Substitutions in a minibinder against archaeal translation initiation factor 2 subunit beta

The target, archaeal translation initiation factor 2 subunit beta, has the sequence: MAEEYDYNKLLEKARKQLPDKVFKHERLEMPKLSSLIEGNRTFVKRFTDATSIIRRDSKHVMKYLAKELGSQANMEGTSAVFQGKFGSYTINTKFAKYVDLYVLCTECKKPDTTLIKENRMTFVKCEACGAKKHVDEIK

The starting binder is: SNPFEEMYELLVLFGDYLGERVVEEIFKLESIYIEIMEKRRKGDDDVKIVEEKFLKQFARFLDIVEKIQN

Structure prediction before any mutation:
Amino acid sequence: MAEEYDYNKLLEKARKQLPDKVFKHERLEMPKLSSLIEGNRTFVKRFTDATSIIRRDSKHVMKYLAKELGSQANMEGTSAVFQGKFGSYTINTKFAKYVDLYVLCTECKKPDTTLIKENRMTFVKCEACGAKKHVDEIK
Amino acid sequence: SNPFEEMYELLVLFGDYLGERVVEEIFKLESIYIEIMEKRRKGDDDVKIVEEKFLKQFARFLDIVEKIQN
């Protein structure tokens, strides 16, 4: 009774709490990562396509995600493979943080940036406005 | 599709809409959702226990969202 939830009512309640605009596909311009869990491994398919859209080396992005997930990772073809069972929301949340830290310009917020190394330091350089920001190495 | 998949898809939309205010709660629900999907795939008999846990947590999540929006 009290512990027997009606999932149809919960779905209706959830939908009413979201504004109508959220149900339109007019949100993120950032690519979404697609993932599949198989055993104790998580496959992010077409990972290189997603990293190419943001103009980043796939190994750099994969290393960041592995650290954030507390996991080991390797490339298999165009896919990134992480040890452990990670859901798509978790992976995309960490990927969004990567974009914010290593891709978006802090001055103009545009994604037209590159990573450059100078004197053993890594910077995000904006091709749109010329701003340059130091970022931490991923170990 | 099944109702847990529909609920999970709504959680993603809440994350997009409300951002960091709900991220940790969605992580909790995602972990339970993954367990449901794994148990269903294996035909595990105790999946109903995990499904009830998800529903309870999902209801609690919606209460949290209501407070954020008010």

All structures and effects described here come from a structural model and have not been verified by experiment.

The first round combines Lys56Gln and Phe58His, which are predicted to weaken binding greatly. In the starting design, Lys56 lies against the target's Tyr5, and Phe58 against its Leu10 and Ala14. A polar histidine probably suits that nonpolar patch poorly, but the variant cannot be placed reliably, and either substitution could be responsible.

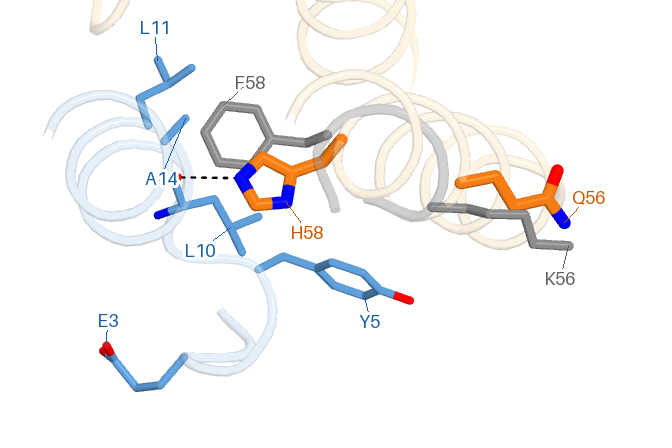
Phe58His and Lys56Gln near the target's Tyr5, Leu10 and Ala14, with old side chains gray, new ones orange and target residues blue. Only one of the repeated predictions is pictured each time, with dashes for its possible hydrogen bonds; the text counts only contacts that most of the models share.

With Val12Tyr and Ile26Val, the binder is predicted to bind better. Val12 only grazes the target's Tyr89, whereas the longer tyrosine rests on Ser88 and Tyr89 and hydrogen-bonds to Asn92. The binder's Val26 preserves the isoleucine's contact with Tyr89. The added reach at position 12 is a plausible explanation, and both substitutions enter the working design.

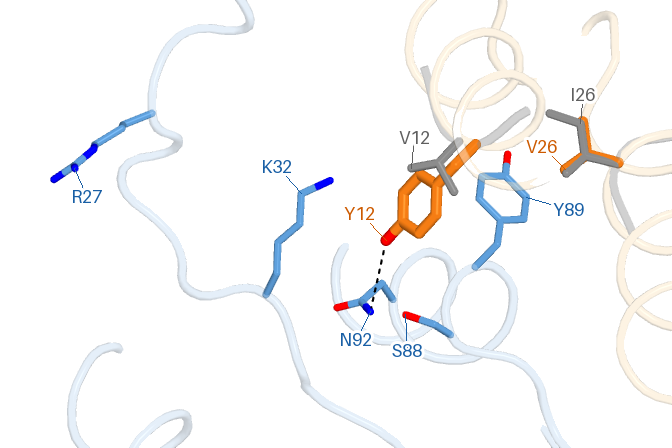
Val12Tyr and Ile26Val with the target's Ser88, Tyr89 and Asn92.

Leu10Phe, Leu13Tyr and Ile34His together rank far worse and are discarded. The two leucines cover a largely hydrophobic stretch of the target that includes Leu11, Leu18, Val22 and Phe23, while Ile34 meets the target's Ile37. Aromatic rings may be too bulky here, although no dependable complex emerges to show it.

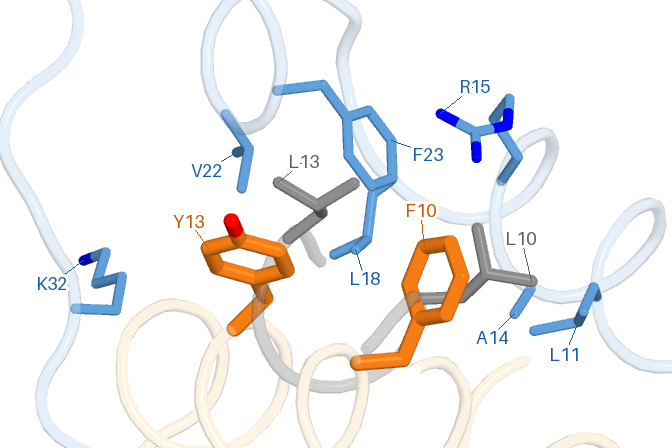
Leu10Phe and Leu13Tyr with the target's Leu11, Leu18, Val22 and Phe23.

The next round, Tyr12Val with Glu38Tyr and Lys56Val, is expected to reduce affinity sharply. The binder's position becomes uncertain, and the variant is dropped. It gives up the side chains that hydrogen-bond to the target's Asn92, form a salt bridge with Lys85 and rest on Tyr5. Both variants that replace the binder's Lys56 have fared badly, though neither isolates it.

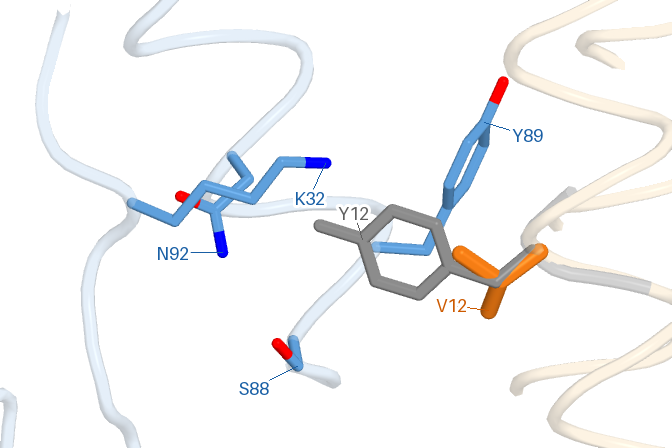
Tyr12Val, laid onto the earlier pose, with the target's Ser88, Tyr89 and Asn92.

Leu11Ala, Glu38Asp and Glu52Arg are predicted to strengthen binding, and the working design adopts them. The shorter Asp38 keeps the salt bridge to the target's Lys85 but loses the glutamate's packing against it. The binder's position 11 stays clear of the interface, and Arg52 merely brushes the target's Glu4. These contacts do not explain the gain.

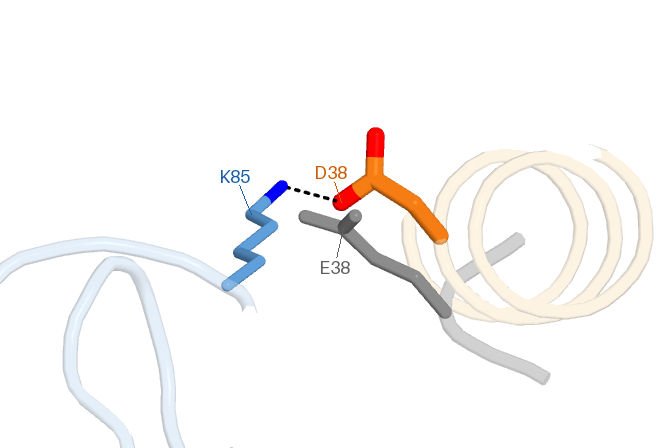
Glu38Asp with the target's Lys85.

A variant carrying Tyr8Met, Asp16Glu and Asp38Glu is much less likely to bind, by the model, and is set aside. Methionine cannot replace the hydrogen bond from Tyr8 to the backbone of the target's Tyr89, and the binder's Tyr12 also loses Ser88 and Asn92. Position 16 switches its salt bridge from the target's Lys32 to Arg27, while Glu38 restores an arrangement tolerated earlier. The missing Tyr8 hydroxyl is a reasonable suspect.

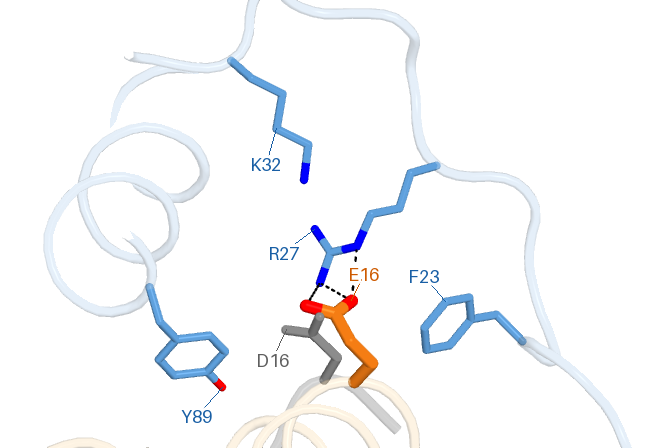
Asp16Glu with the target's Arg27 and Lys32.

Tyr17Trp, Leu62Asn and Glu66His are predicted to bind far worse as a set, so none is kept. Tyr17 normally lies over the target's Pro19, Lys21 and Val22, Leu62 over its Leu10, Lys13 and Ala14, and the backbone of Glu66 bonds to its Gln17. Polar asparagine seems a poor replacement for the leucine, but the model offers no trustworthy arrangement to check.

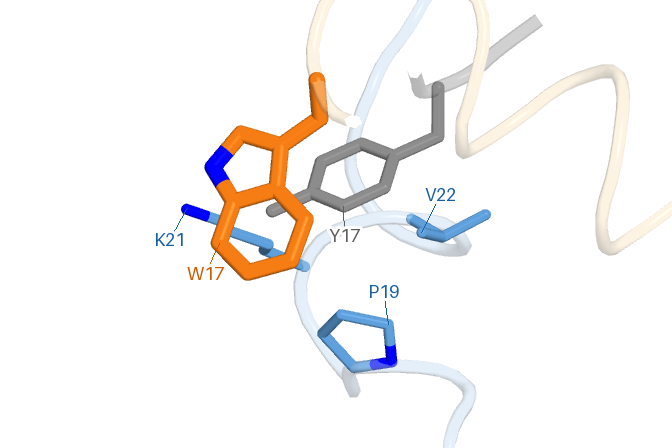
Tyr17Trp, laid onto the earlier pose, with the target's Pro19, Lys21 and Val22.

The combination of Asp16Glu, Val23His and Glu66Asp is expected to enhance affinity and becomes the working design. Where Val23 simply touches the target's Tyr89, histidine hydrogen-bonds to it and reaches Thr93. Glu16 this time retains the bridge to the target's Lys32, and Asp66 loses the backbone bond to Gln17. A ring that can both pack and bond at position 23 may account for the improvement.

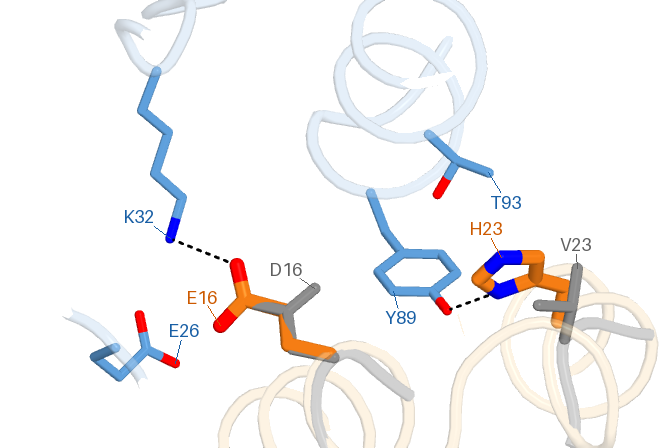
Asp16Glu and Val23His with the target's Lys32, Tyr89 and Thr93.

Tyr12Val with Phe27Leu leaves predicted binding about the same, and the working design stands. Both smaller residues keep the target's Tyr89, but position 12 lets go of Lys32, Ser88 and Asn92, and position 27 of Thr90 and Thr93. New contacts from the binder's Tyr8 to Ser88 and His23 to Tyr89 may compensate. Tyr12 thus appears dispensable in this setting.

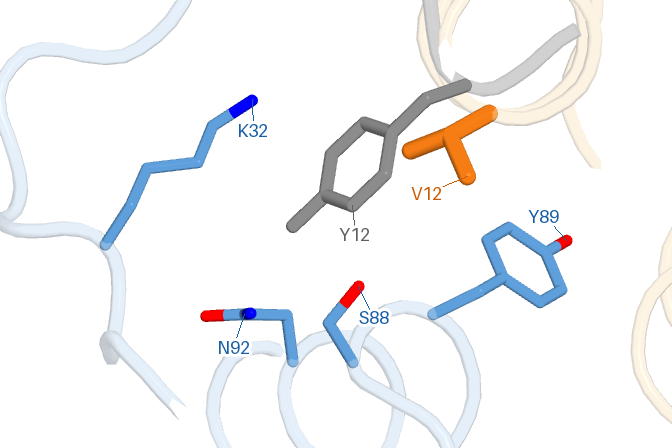
Tyr12Val with the target's Lys32, Ser88, Tyr89 and Asn92.

When Tyr12Val is joined instead by Met7Tyr and Asp66His, the design ranks worse and is not retained. The binder's new Tyr7 adds packing on the target's Leu10 and a bond to the backbone of the target's Tyr7, while His66 recovers the backbone bond to Gln17. However, Val12 again touches only the target's Tyr89, and the binder's Glu6, Tyr8 and Lys56 lose their links to Arg15, Tyr89 and Tyr5, respectively. The larger ring may disturb its neighbors.

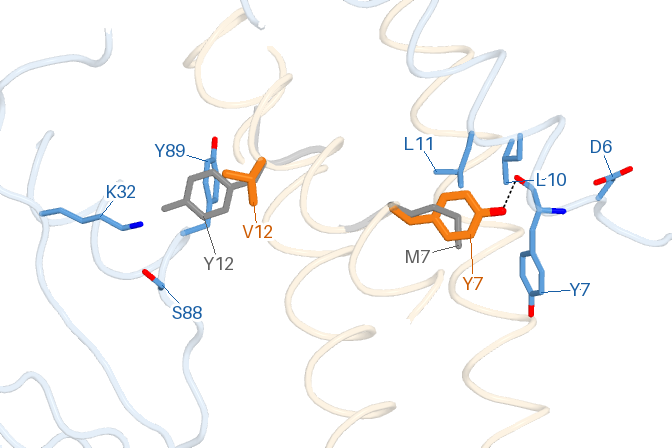
Met7Tyr and Tyr12Val with the target's Tyr7, Leu10, Leu11 and Tyr89.

Phe27Leu, Arg40Glu and Lys53Arg make the design more likely to bind, by the model, and are carried forward. Leu27 holds only the target's Tyr89, releasing Thr90 and Thr93, and neither charged position makes lasting contact. Elsewhere, the binder's Tyr8, Leu10 and Leu13 gain packing on the target's Tyr89, Phe23 and Val22, respectively. The first helix may be seated more closely, though no single substitution can be credited.

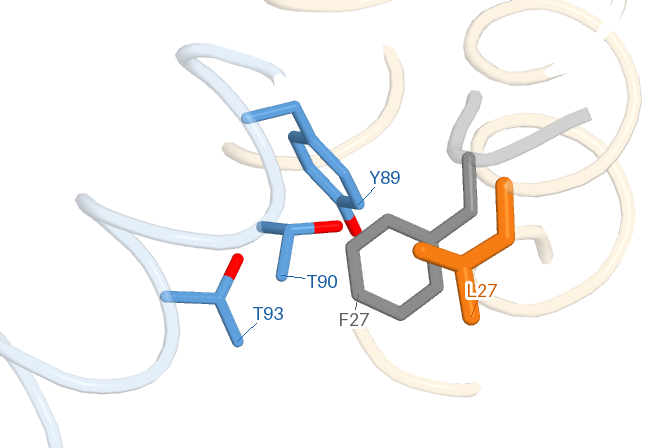
Phe27Leu with the target's Tyr89, Thr90 and Thr93.

Introducing Pro3Glu, Glu6Ile and Phe14Val is predicted to weaken binding, and they are rejected. Glu3 still meets the target's Tyr7, but Ile6 leaves Leu11 for Tyr7 and cannot pair with Arg15. Val14 reaches only the target's Leu18, whereas phenylalanine also spans Ala14 and Gln17. The lost charge pair and the reduced coverage probably both matter.

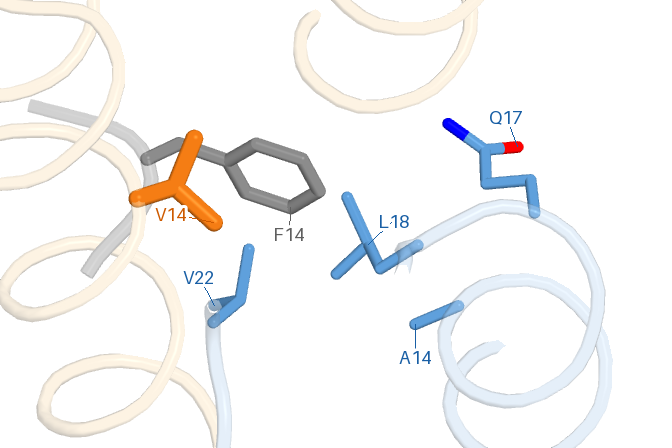
Phe14Val with the target's Ala14, Gln17 and Leu18.

Glu30Gln, Leu55Pro and Gln69Arg rank far below the working design, which is unchanged. No credible complex is found. Glu30 ordinarily hydrogen-bonds to the target's backbone from Ser88 to Thr90 and to the Thr90 side chain, a role that suits a carboxylate at the start of a helix. Proline may also distort the binder's third helix where Leu55 meets the target's Tyr5 and Tyr7, and Gln69's bond to the Gln17 backbone is put at risk.

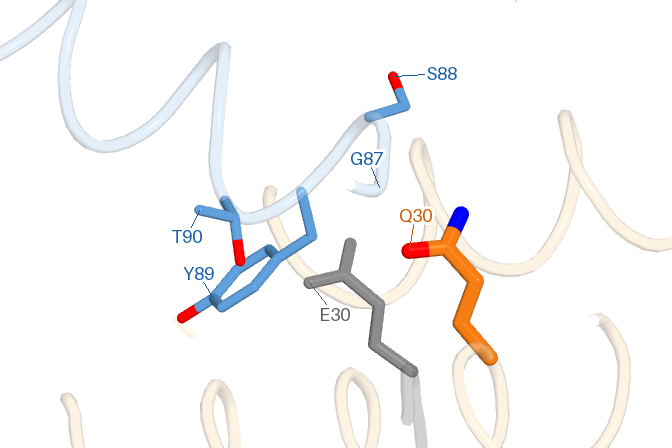
Glu30Gln, laid onto the earlier pose, with the target's Gly87, Ser88, Tyr89 and Thr90.

For Tyr12Phe, Val26Ala and Glu30Lys, a large drop in affinity is expected, and they too are abandoned. The binding geometry is unresolved. Phenylalanine lacks the hydroxyl for bonding to the target's Asn92, alanine offers Tyr89 less surface, and lysine cannot accept hydrogen bonds from the backbone. Both Glu30 replacements are consistent with a need for negative charge, although each comes with other changes.

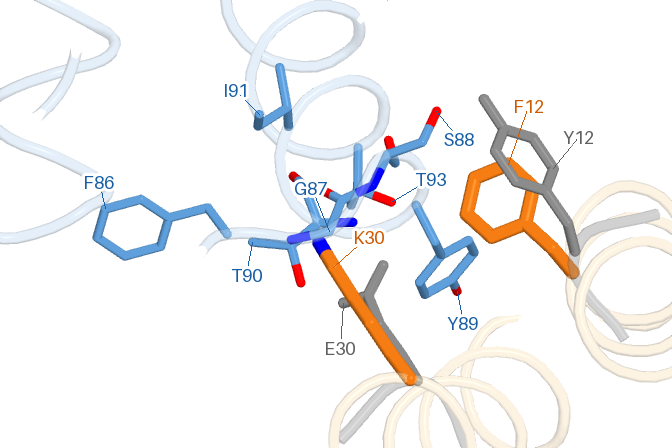
Glu30Lys and Tyr12Phe, laid onto the earlier pose, with the target's Gly87, Ser88, Tyr89 and Thr90.

The binder with Phe14Pro, Arg41Leu and Phe58His is predicted to bind much worse and is not pursued. Pro14 loses the target's Ala14, Gln17 and Leu18 and scarcely reaches Val22. His58 keeps the target's Leu10 but not Ala14, and position 41 remains away from the interface. Removing both phenylalanines probably uncovers this target helix, and proline may bend the binder's own.

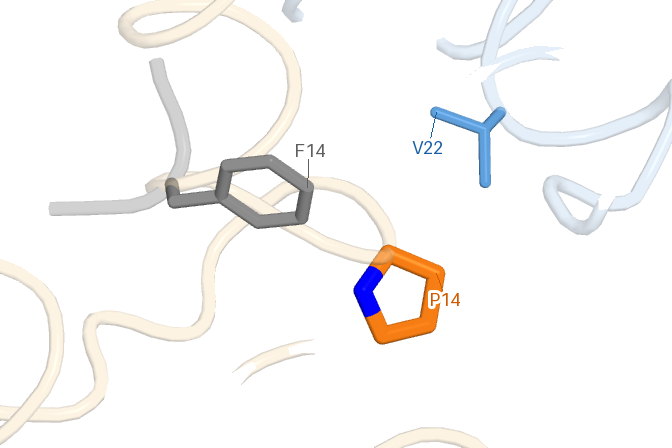
Phe14Pro with the target's Val22, the old binder laid onto the new pose.

Ser31Ala, Ile32Leu and Glu35Asp rank about level with the working design, which is retained. None of these positions contacts the target persistently before or after, so conservative exchanges plausibly matter little.

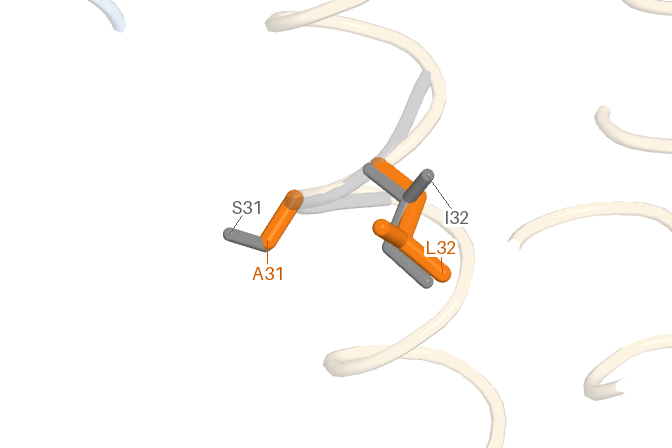
Ser31Ala and Ile32Leu, with no target residue close enough to be drawn.

Leu10Met, Gly15Lys and Asp66Glu are predicted to weaken binding severely and are left out. Met10 keeps the target's Ala14 and Arg15 but loses Leu11 and Phe23, while Glu66 regains the backbone bond to Gln17. Lys15 presses on the target's Tyr89, which glycine hardly touches, and the binder's Tyr12 loses Ser88 and its bond to Asn92. The Glu6 bridge to the target's Arg15 also breaks. A side chain at position 15 may wedge the helix out of place.

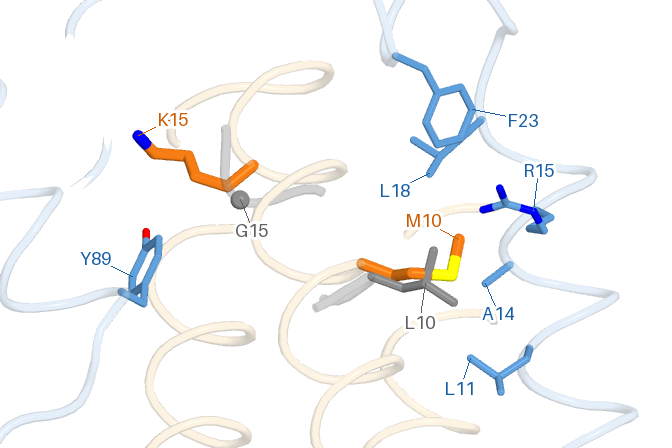
Leu10Met and Gly15Lys with the target's Leu11, Arg15, Phe23 and Tyr89.

With Glu6Gln, Gly15Val and His23Ser, the variant is far less likely to bind, by the model, and is declined. Gln6 stays on the target's Leu11 without bridging to Arg15, and Ser23 bonds to Tyr89 but no longer packs against it or Thr93. Val15 contacts the target's Tyr89, and the binder's Tyr12 again loses Ser88, which fits the idea of crowding at position 15.

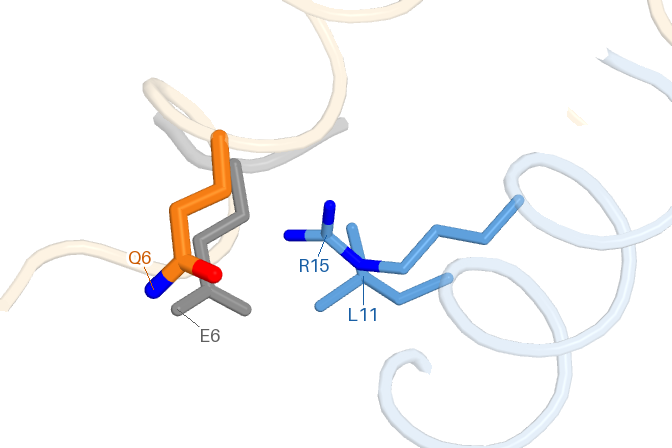
Glu6Gln with the target's Leu11 and Arg15.

The best design overall is the one formed by adding Phe27Leu, Arg40Glu and Lys53Arg. It has a confidently modelled interface and is predicted to bind far better than the starting design. Its sequence is: SNPFEEMYELAYLFGEYLGERVHEEVLKLESIYIEIMDKERKGDDDVKIVERRFLKQFARFLDIVDKIQN

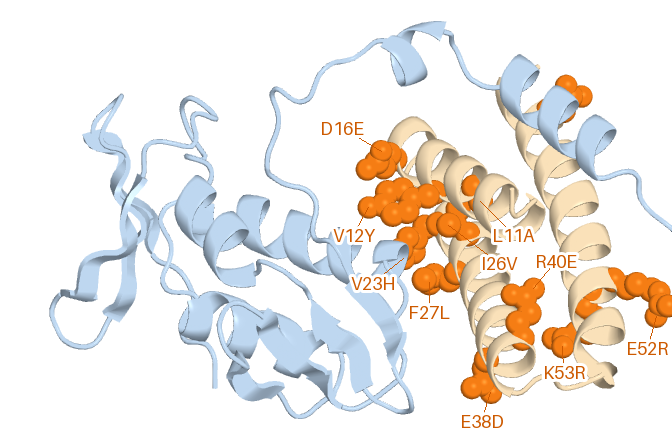
The final complex, with the target pale blue, the binder pale orange and side chains that differ from the start as orange spheres.

The predictions favor a binder that holds two regions of this target. The first, running from the target's Tyr5 to Phe23, calls for nonpolar coverage: leucines at binder positions 10, 13, 55 and 62, phenylalanines at 14 and 58, and Tyr17. At its edges, the binder's Glu6 and Asp63 pair with Arg15 and Lys13, and Lys56 rests on Tyr5. The second centers on the target's Tyr89, with the binder's Glu30 accepting backbone hydrogen bonds, Tyr8 and His23 both packing and bonding, and modest aliphatic residues sufficing at 26 and 27. Tyrosine at binder position 12 is favored but not essential, and an acid at 38 complements the target's Lys85.

Because substitutions are always tested in groups, the cautions are inferences. The model disfavors designs that remove the charge at binder positions 6 or 30, shrink Phe14, put polar residues at 58 or 62, add aromatic bulk at 10 and 13, give Gly15 a side chain, or place proline within a contacting helix.